# Fitting an antibody Fv to a Treponema thioredoxin family protein

How does an antibody grip a surface where oily methionine, leucine and isoleucine side chains lie beside charged arginines and polar loop backbone? Burying hydrocarbon is favorable, but polar groups stripped of water need new partners. This is the problem posed by our target, a thioredoxin family protein from Treponema.

Target sequence: MEIKSIKILGRDGCRNCSTMFQNTMDILAEKNIACDCQHVTDLQQIMAYGVMSLPGLVINDKVVSYGKILSKADIEKFIEVN

Starting Fv: VH: QVQLQESGPGLVKPSQTLSLTCSFSGFSLSTDEVAVGWIRQPSGKGLEWLAHILWNDDKNYNPSLKSRLTISKDTSKNQVSLKITSVTAADTAVYFCARTKQLEYPADSWGQGTLVTVSS VL: DIQMTQSTSSLSASVGDRVTITCRASQSIGDNLNWYQQKPGKAVKLLIYWEDKLQSGVPSRFSGSGSGTDYTLTISSLQQEDFATYFCQQALDPPWTFGQGTKLEIK

Computed backbone of the complex, before any changes:
């Protein structure tokens, strides 16, 4: 399946979220994937995904992880299998 | 001014159901994007999170106790209730309610706690 | 479940001392670590959230830091009103677990 969007769910000022966002951008560049990537901080939008804890990773509007601090390798695996 | 206050029975017999009420003011559990939760502390021991209920009526429970816990809210009365079924001496504790302003917490406002003793 | 360990259960110090209370997480929790103060008969008070952010109304002598899975609450100059029990709490993944507490006693 072609990846069209990736969202990092987490509070504004979240250091882990910033790292995950940058790692995602680096992976997309390394793999030449044209994809919209956002850090979503609006609580109402975050809660609409049904996650109980943060940070969250959303690929093509599907929550693939939440409540875990993901490494670059972890994110790369999620991108490869989606 | 955010305030929370717990009320409970004081003394409960083993095998009965413990009912607790958290009455709060200074925020709305229907229009504010917050949660109210319950935390307990047995004498001389640490704090144990039990459950919380969100403004949108989503509920989460500590898995170790989930089968015995029920949380609910009455937003018209600014109250949250917790029931614990089939109590034993292990349920003797000070019970606190607390508010969180954000999904990731912290719990930024707490009640003073209410002691519940389970004794025959 | 993520376990939080405060290896020191009780600590004695004098007014004016620099006091350090430590907390260890069983896995990486990043900045999802809060510190609370508990005094008998009073509501629990939030001191530090997201590892190192000072809650409004808390004196600046309180500070938090972390490295790896080890977290520290520091009181730079202990005051009479600081005797209490201090708890850390992880806020990454439910159930939100607490350390066992460190009771700070004033000499």
């Amino acid at each position: 399946m072609e990846i069209k969007s990736i969202k990092i769910l987490g509070r504004d000022g979240c250091r882990n979220c910033s790292t995950m966002f940058q790692n995602t951008m680096d992976i997309l560049a390394e793999k030449n994937i044209a994809c919209d990537c956002q850090h979503v901080t609006d609580l109402q939008q975050i809660m609409a995904y049904g996650v109980m804890s943060l940070p969250g990773l959303v690929i093509n509007d599907k929550v693939v992880s939440y409540g875990k601090i993901l490494s670059k390798a972890d994110i790369e695996k999620f991108i490869e299998v989606n | 001014q955010v305030q929370l206050q717990e009320s409970g029975p004081g003394l409960v017999k083993p095998s009965q159901t413990l009912s607790l009420t958290c009455s709060f003011s200074g925020f709305s559990l229907s229009t504010d994007e917050v949660a109210v939760g319950w935390i307990r502390q047995p004498s001389g021991k640490g704090l144990e999170w039990l459950a919380h209920i969100l403004w949108n009526d989503d509920k989460n429970y500590n898995p170790s106790l989930k089968s015995r816990l029920t949380i609910s809210k009455d937003t018209s009365k600014n109250q949250v209730s917790l029931k614990i079924t089939s109590v034993t001496a292990a349920d003797t504790a000070v019970y606190f309610c607390a508010r969180t302003k954000q999904l990731e917490y912290p719990a930024d406002s707490w009640g003073q706690g209410t002691l519940v003793t389970v004794s025959s | 479940d993520i376990q939080m360990t405060q290896s020191t259960s009780s600590l004695s110090a004098s007014v004016g001392d620099r006091v350090t209370i430590t907390c260890r997480a069983s896995q990486s929790i990043g900045d999802n670590l809060n510190w609370y103060q508990q005094k008998p008969g009073k509501a629990v008070k939030l001191l530090i959230y997201w590892e190192d952010k000072l809650q409004s109304g808390v004196p600046s002598r309180f500070s938090g830091s972390g490295s790896g899975t080890d977290y520290t609450l520091t009181i730079s100059s202990l005051q009479q009103e600081d005797f209490a029990t201090y708890f850390c709490q992880q806020a990454l993944d439910p159930p939100w677990t607490f350390g066992q507490g460190t009771k700070l006693e004033i000499k």

Binding has not been measured; all structures and outcomes here are computed predictions. Binder residues are marked HC (heavy chain) or LC (light chain) and numbered sequentially along each chain; unmarked residues are the target's. Each variant is compared with the reference, the best design so far.

## Around HC CDR3

Q: The starting Fv has no reliably modelled binding position, so its contacts are unknown. Is HC E104D with LC I29V/D31W, in LC CDR1, expected to increase affinity?

A: No; a decrease is expected. Two side chains shorten and an acid becomes aromatic, but placement remains too uncertain to show why this hurts.

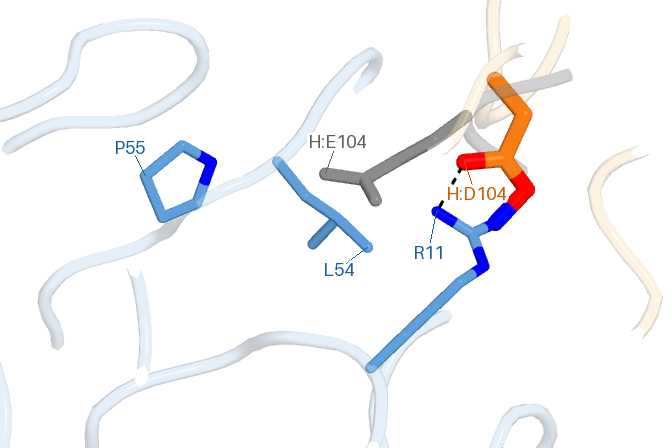
HC E104D with target Arg11, Leu54 and Pro55, the old side chain gray, the new orange and target residues blue. The close-ups each come from a single predicted structure, whose polar contacts are dashed; the text follows the consensus of the predictions, so the two can differ.

Q: Should HC W55S/E104A with LC S28R, again replacing residues of unknown contacts, go into the affinity-maturation round?

A: No; it seems to undermine predicted binding. The binder loses a CDR2 ring and an acid and gains a positive charge, with no dependable structure to explain the result.

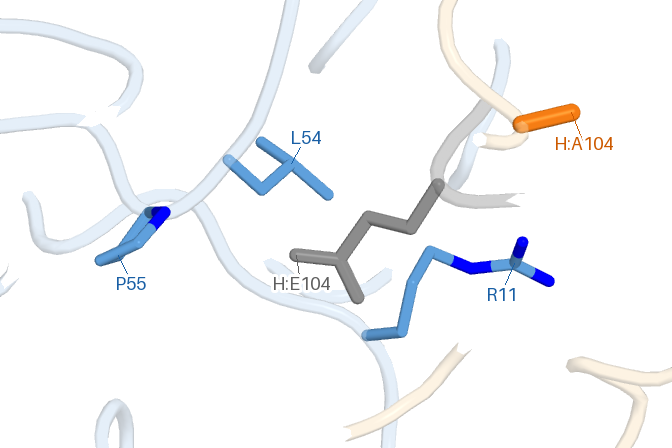
HC E104A with target Arg11, Leu54 and Pro55.

Q: Suppose someone swaps in HC Q102G/E104I and, in LC CDR3, W96Y. Would that upgrade binding?

A: No, a downgrade is predicted. Glycine may loosen the HC loop, but the complex is too uncertain to support that guess.

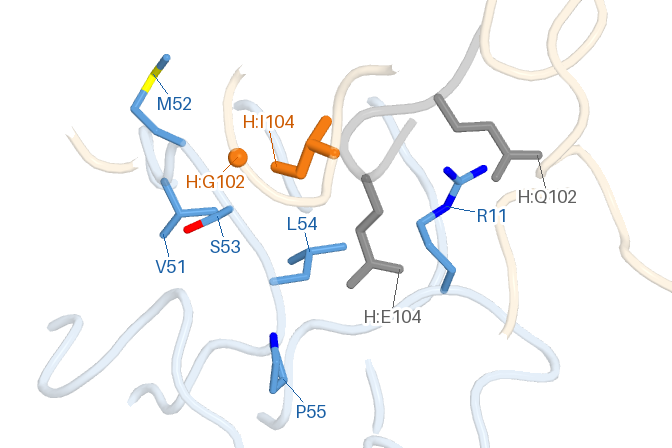
HC Q102G/E104I with target Arg11 and the stretch from Val51 to Pro55.

Q: HC E33Y/Q102W with LC D31W turns polar residues in three loops into aromatics. Is affinity expected to rise?

A: No; it is expected to fall. Extra rings evidently do not suffice here, and there are still no trustworthy contacts to interpret.

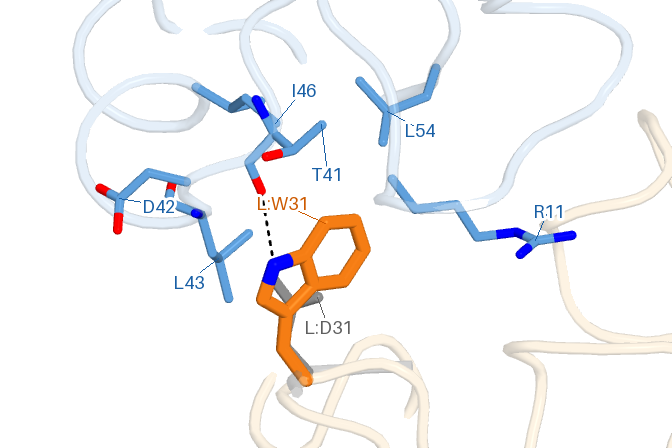
LC D31W with target Arg11, Leu43, Ile46 and Leu54, the old binder overlaid on the new pose.

## LC CDR3 and the HC loops

Q: Does HC Q102D with LC P94H, also built on the starting Fv, belong in affinity maturation?

A: It is optional; predicted binding seems about the same, and the reference stays. HC Asp102 rests against Leu43 and LC His94 hydrogen-bonds to the Met52 backbone, yet these plausible contacts bring no net gain.

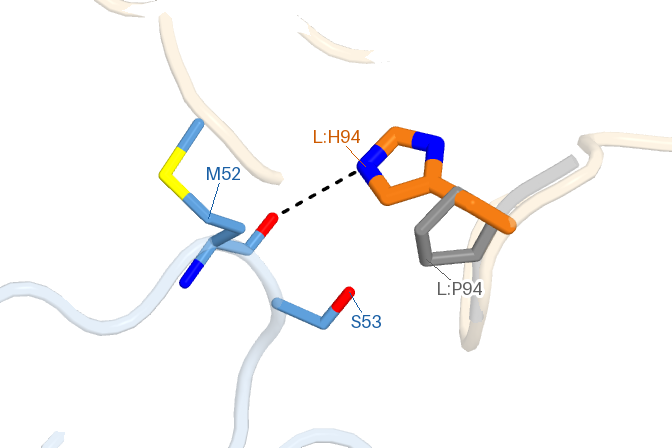
LC P94H with target Met52 and Ser53.

Q: Suppose HC D32S and LC D93S replace two aspartates of unknown contacts, in HC CDR1 and LC CDR3. Would binding benefit?

A: Yes, an upgrade is predicted, and this becomes the reference, now with a defined position on the target. HC Ser32 makes no lasting contact, while LC Ser93 grazes Ser53 and Gly67. Serine probably costs less than aspartate to draw out of water, though either mutation could be responsible.

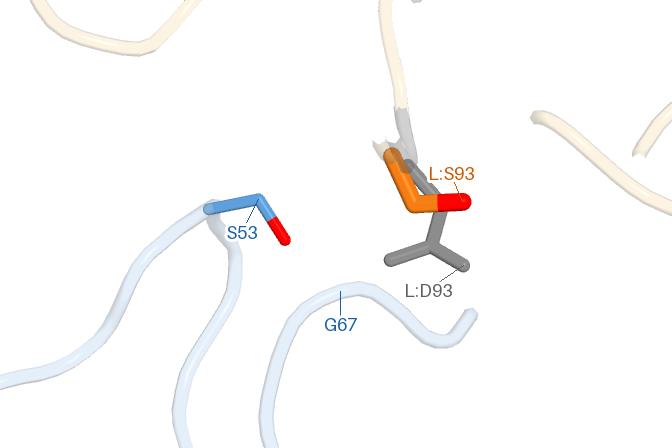
LC D93S with target Ser53 and Gly67.

## The center of the interface

Q: HC Trp55 lies against Leu43 and Met47. HC Glu104 touches Leu54 and forms a salt bridge with Arg11, while LC Ile29 brushes Asn16 and Ile69. Is HC W55L/E104Y with LC I29Y expected to increase affinity?

A: No; a large decrease is expected, and placement becomes uncertain. Losing the broad tryptophan face or crowding LC position 29 could explain it, so HC Tyr104 cannot be judged separately.

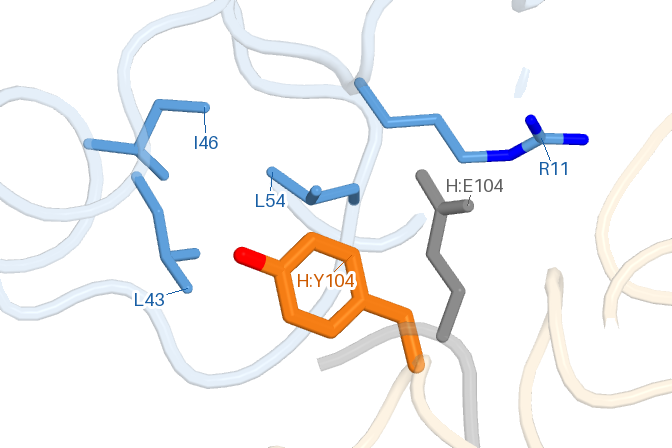
HC E104Y with target Arg11, Leu43, Ile46 and Leu54.

Q: HC Glu104 still meets Arg11 and Leu54, whereas HC Tyr105 and LC Ala91 have no consistent target partners. Should HC E104F/Y105S with LC A91G go forward?

A: Yes; it seems to boost predicted binding greatly and becomes the reference. HC Phe104 settles against Met47, Met52 and Ser53, and HC Glu33 gains a hydrogen bond to Gln44. HC Trp55 leaves Leu43, HC Leu103 leaves Leu54, and LC Asp31 loses a hydrogen bond to Asn16. Flexible methionines mold well around rings, which may outweigh the surrendered salt bridge, although the other two mutations could help by reshaping their loops.

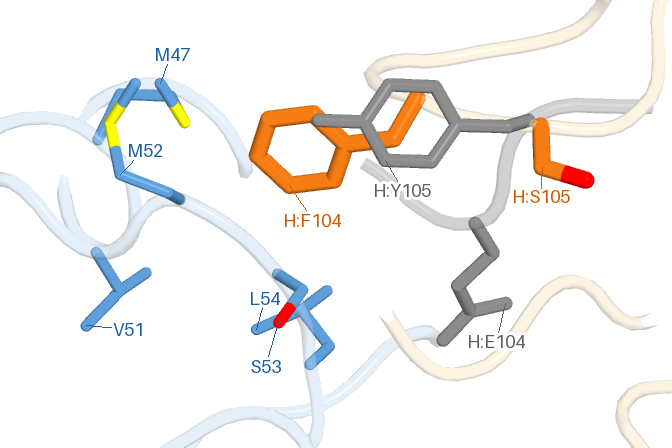
HC E104F/Y105S with target Met47, Met52 and Ser53, the old binder overlaid on the new pose.

## The arginine edge and the Leu43 helix

Q: HC Leu103 covers Leu43 and Met47, LC Glu51 in CDR2 pairs with Arg15, and LC Ser93 skims Ser53 and Gly67. Suppose we introduce HC L103G with LC E51V/S93I. Is that an upgrade?

A: No, a steep downgrade is predicted, with no reliable complex. Removing both hydrophobic packing and a salt bridge is a likely cause.

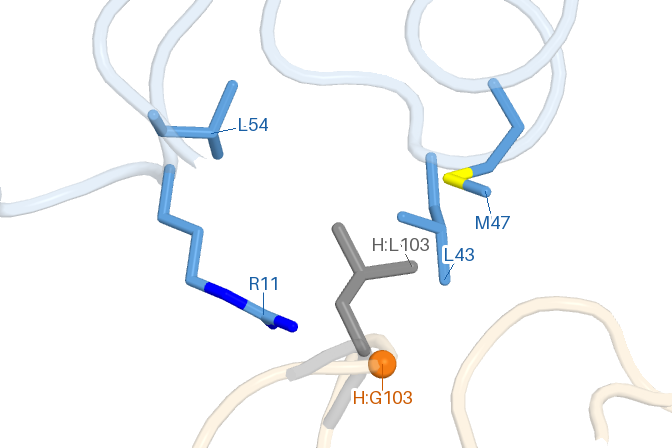
HC L103G with target Arg11, Leu43, Met47 and Leu54.

Q: HC Glu33 touches Leu43 and hydrogen-bonds to Gln44. LC Asp31 forms salt bridges with Arg11 and Arg15 and a backbone hydrogen bond to Asn16, while LC Ser93 grazes Ser53 and Gly67. Is HC E33T with LC D31F/S93R expected to raise affinity?

A: No; a sharp drop is expected, and the binding position becomes unclear. Removing two acids and adding an arginine plausibly suits this positively charged edge poorly.

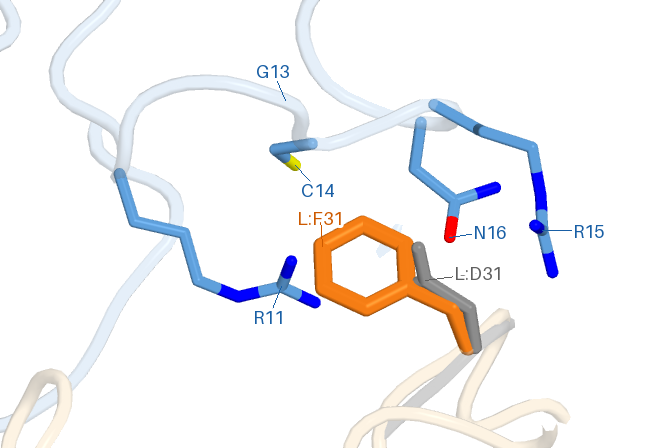
LC D31F with target Arg11, Arg15 and Asn16, the variant overlaid on the reference pose.

Q: HC Glu33 contacts Leu43 and Gln44, HC Leu54 leans on Met47, and HC Gln102 on Leu43. Should HC E33V/L54F/Q102M enter the maturation round?

A: No; it seems to undermine modelled binding severely. HC Val33 meets the same residues without the hydrogen bond, HC Phe54 keeps Met47, and HC Met102 has no stable contact. Greater hydrophobicity apparently fails to repay a poorer fit along the helix.

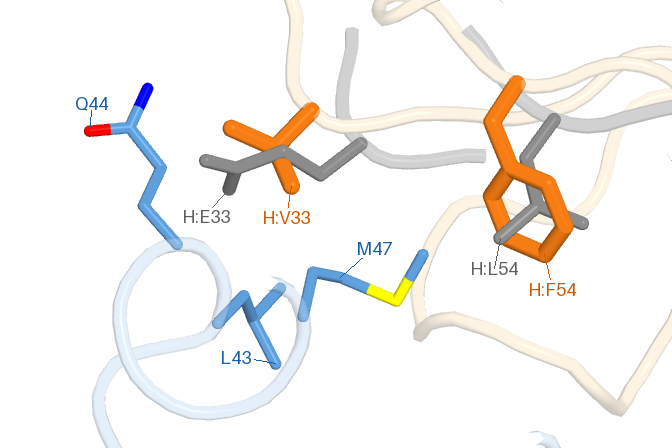
HC E33V/L54F with target Leu43, Gln44 and Met47.

## Along the Met52 loop

Q: HC Phe104 sits against Met47, Met52 and Ser53. LC Ser93 lightly touches Ser53 and Gly67, and LC Trp96 brushes Met52 and Ser53. Would swapping in HC F104W with LC S93Y/W96H upgrade binding?

A: No, a major downgrade is predicted, leaving no dependable placement. The two enlarged side chains may overfill the space along this loop, though the histidine could also contribute.

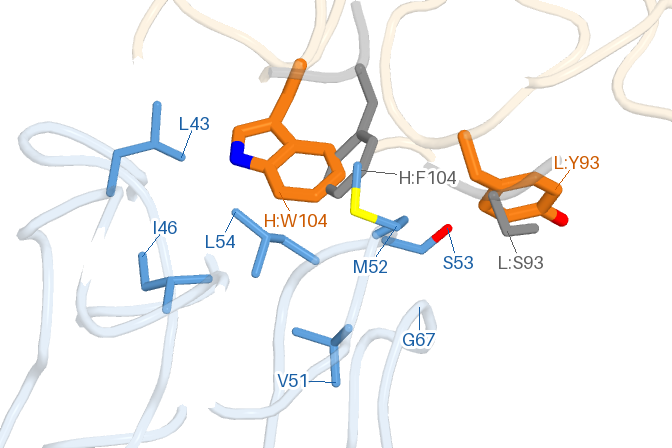
HC F104W and LC S93Y with target Ile46, Val51, Met52, Ser53 and Gly67.

Q: HC Glu33 holds Leu43 and Gln44, HC Phe104 meets Met47, Met52 and Ser53, and HC Ser105 lacks a steady partner. Is HC E33G/F104Y/S105Y expected to increase affinity?

A: Yes, an increase is expected, and this becomes the reference. HC Tyr104 keeps those contacts, adds Ile46, Val51 and Leu54, and hydrogen-bonds to the Val51 backbone. HC Gly33 just reaches Met47, as HC Tyr105 does Leu43. HC Ser32 takes over the bond to Gln44, and LC Pro94 gains Met52.

Meanwhile HC Leu103 leaves Leu43, and Arg15 loses both a salt bridge to LC Asp52 and an unfavorable neighbor in LC Lys53. A ring whose hydroxyl satisfies the target's backbone plausibly helps, but no mutation is isolated. The earlier HC Tyr104 variant fares badly, so context seems to matter.

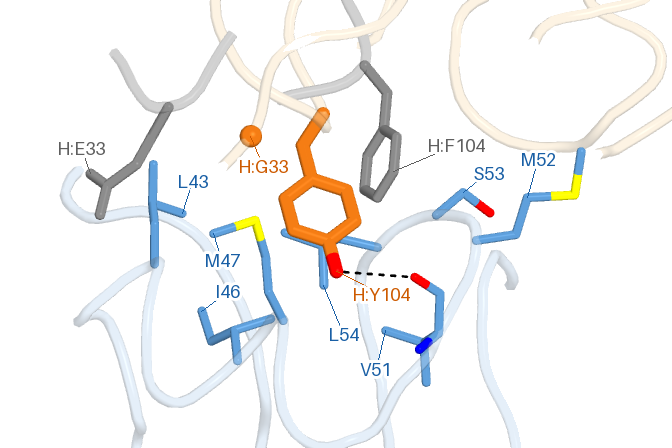
HC E33G/F104Y with target Ile46, Met47 and the stretch from Val51 to Leu54.

## The flanks of the interface

Q: HC Leu103 rests on Met47, and LC Asn32 grazes Arg11. LC Leu92 lies against Gly67 and Ile69, its backbone hydrogen-bonded to Ser53. Should HC L103H with LC N32R/L92Y be carried forward?

A: No; predicted binding suffers greatly, and the complex becomes ill defined. Rings may fit poorly where the leucines sit, and the new arginine may repel Arg11.

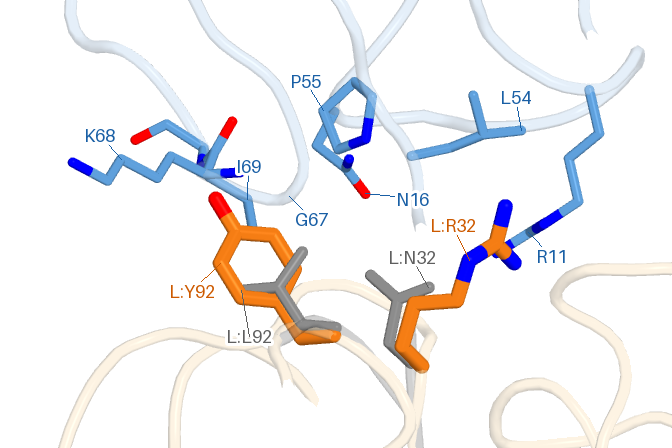
LC N32R/L92Y with target Arg11, Asn16, Gly67 and Ile69, the variant overlaid on the reference pose.

Q: HC Tyr104 nestles between helix and loop, bonded to Val51. LC Glu51 pairs with Arg15, and LC Leu92 engages Ser53, Gly67 and Ile69. Suppose someone swaps in HC Y104F with LC E51Y/L92R. Is that an upgrade?

A: No, a large downgrade is computed, without a trustworthy placement. HC Phe104 serves an earlier reference well, so the missing hydroxyl is unlikely to explain everything. The lost acid and a charge beside Ile69 are also suspects.

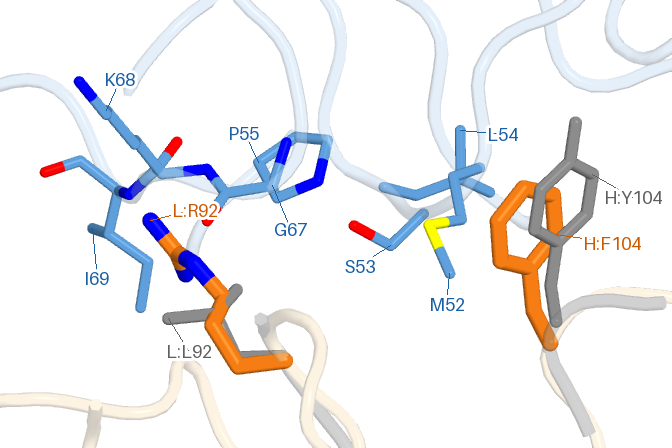
HC Y104F and LC L92R with target Met52, Ser53, Gly67 and Ile69, the variant overlaid on the reference pose.

Q: HC Ser32 hydrogen-bonds to Gln44, HC Gln102 touches Leu43, and LC Trp96 presses on Met52. Is HC S32E/Q102N with LC W96Y expected to increase affinity?

A: No; a large decrease is expected. HC Glu32 trades Gln44 for Met47, HC Asn102 loses steady contact, and LC Tyr96 merely skims Ser53. HC Leu54 gains Met52, but HC Asn60 and LC Pro94 lose it, and HC Leu103 leaves Met47. Together, the mutations seem to loosen packing around the methionines.

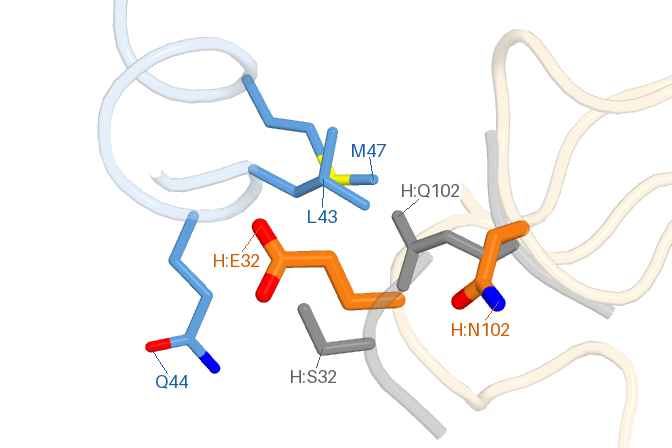
HC S32E/Q102N with target Leu43, Gln44 and Met47.

## The whole interface

The best design carries HC D32S/E33G/E104Y and LC A91G/D93S. Its interface is modelled with confidence, and its predicted binding is far better than the start's.

Final Fv: VH: QVQLQESGPGLVKPSQTLSLTCSFSGFSLSTSGVAVGWIRQPSGKGLEWLAHILWNDDKNYNPSLKSRLTISKDTSKNQVSLKITSVTAADTAVYFCARTKQLYYPADSWGQGTLVTVSS VL: DIQMTQSTSSLSASVGDRVTITCRASQSIGDNLNWYQQKPGKAVKLLIYWEDKLQSGVPSRFSGSGSGTDYTLTISSLQQEDFATYFCQQGLSPPWTFGQGTKLEIK

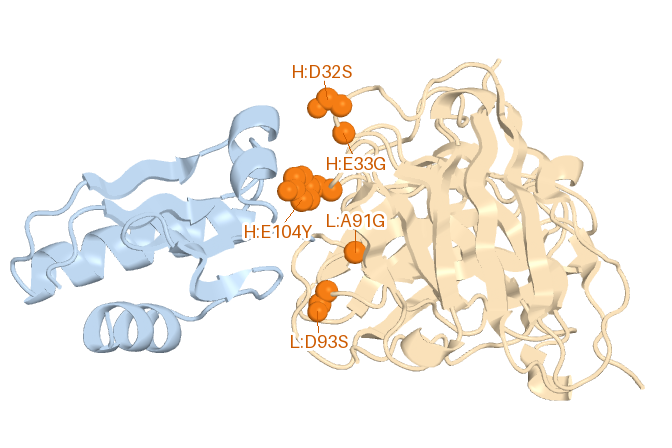
The final complex, with the target pale blue, the binder pale orange and side chains that differ from the start as orange spheres.

What does this target want? The predictions favor an aromatic ring at HC 104, ideally a tyrosine that reaches the Val51 backbone. Around it they favor close, mostly hydrophobic packing: HC Trp55 and HC Leu103 on Met47, HC Gln102 on Leu43, and HC Asn60, LC Pro94 and LC Trp96 on Met52. LC Leu92 covers Gly67 and Ile69 while its backbone bonds to Ser53.

At the arginine edge they favor acids, with LC Asp31 facing Arg11 and LC Glu51 facing Arg15, while LC Trp50 lies against Arg11. Small neutral residues appear to suit HC 32, which bonds to Gln44, and LC 93.

The predictions argue against removing those acids, adding positive charge near the arginines, enlarging LC 92 or LC 93, and shrinking the side chains around the methionines. Because every variant combines mutations, each single-position preference remains an inference.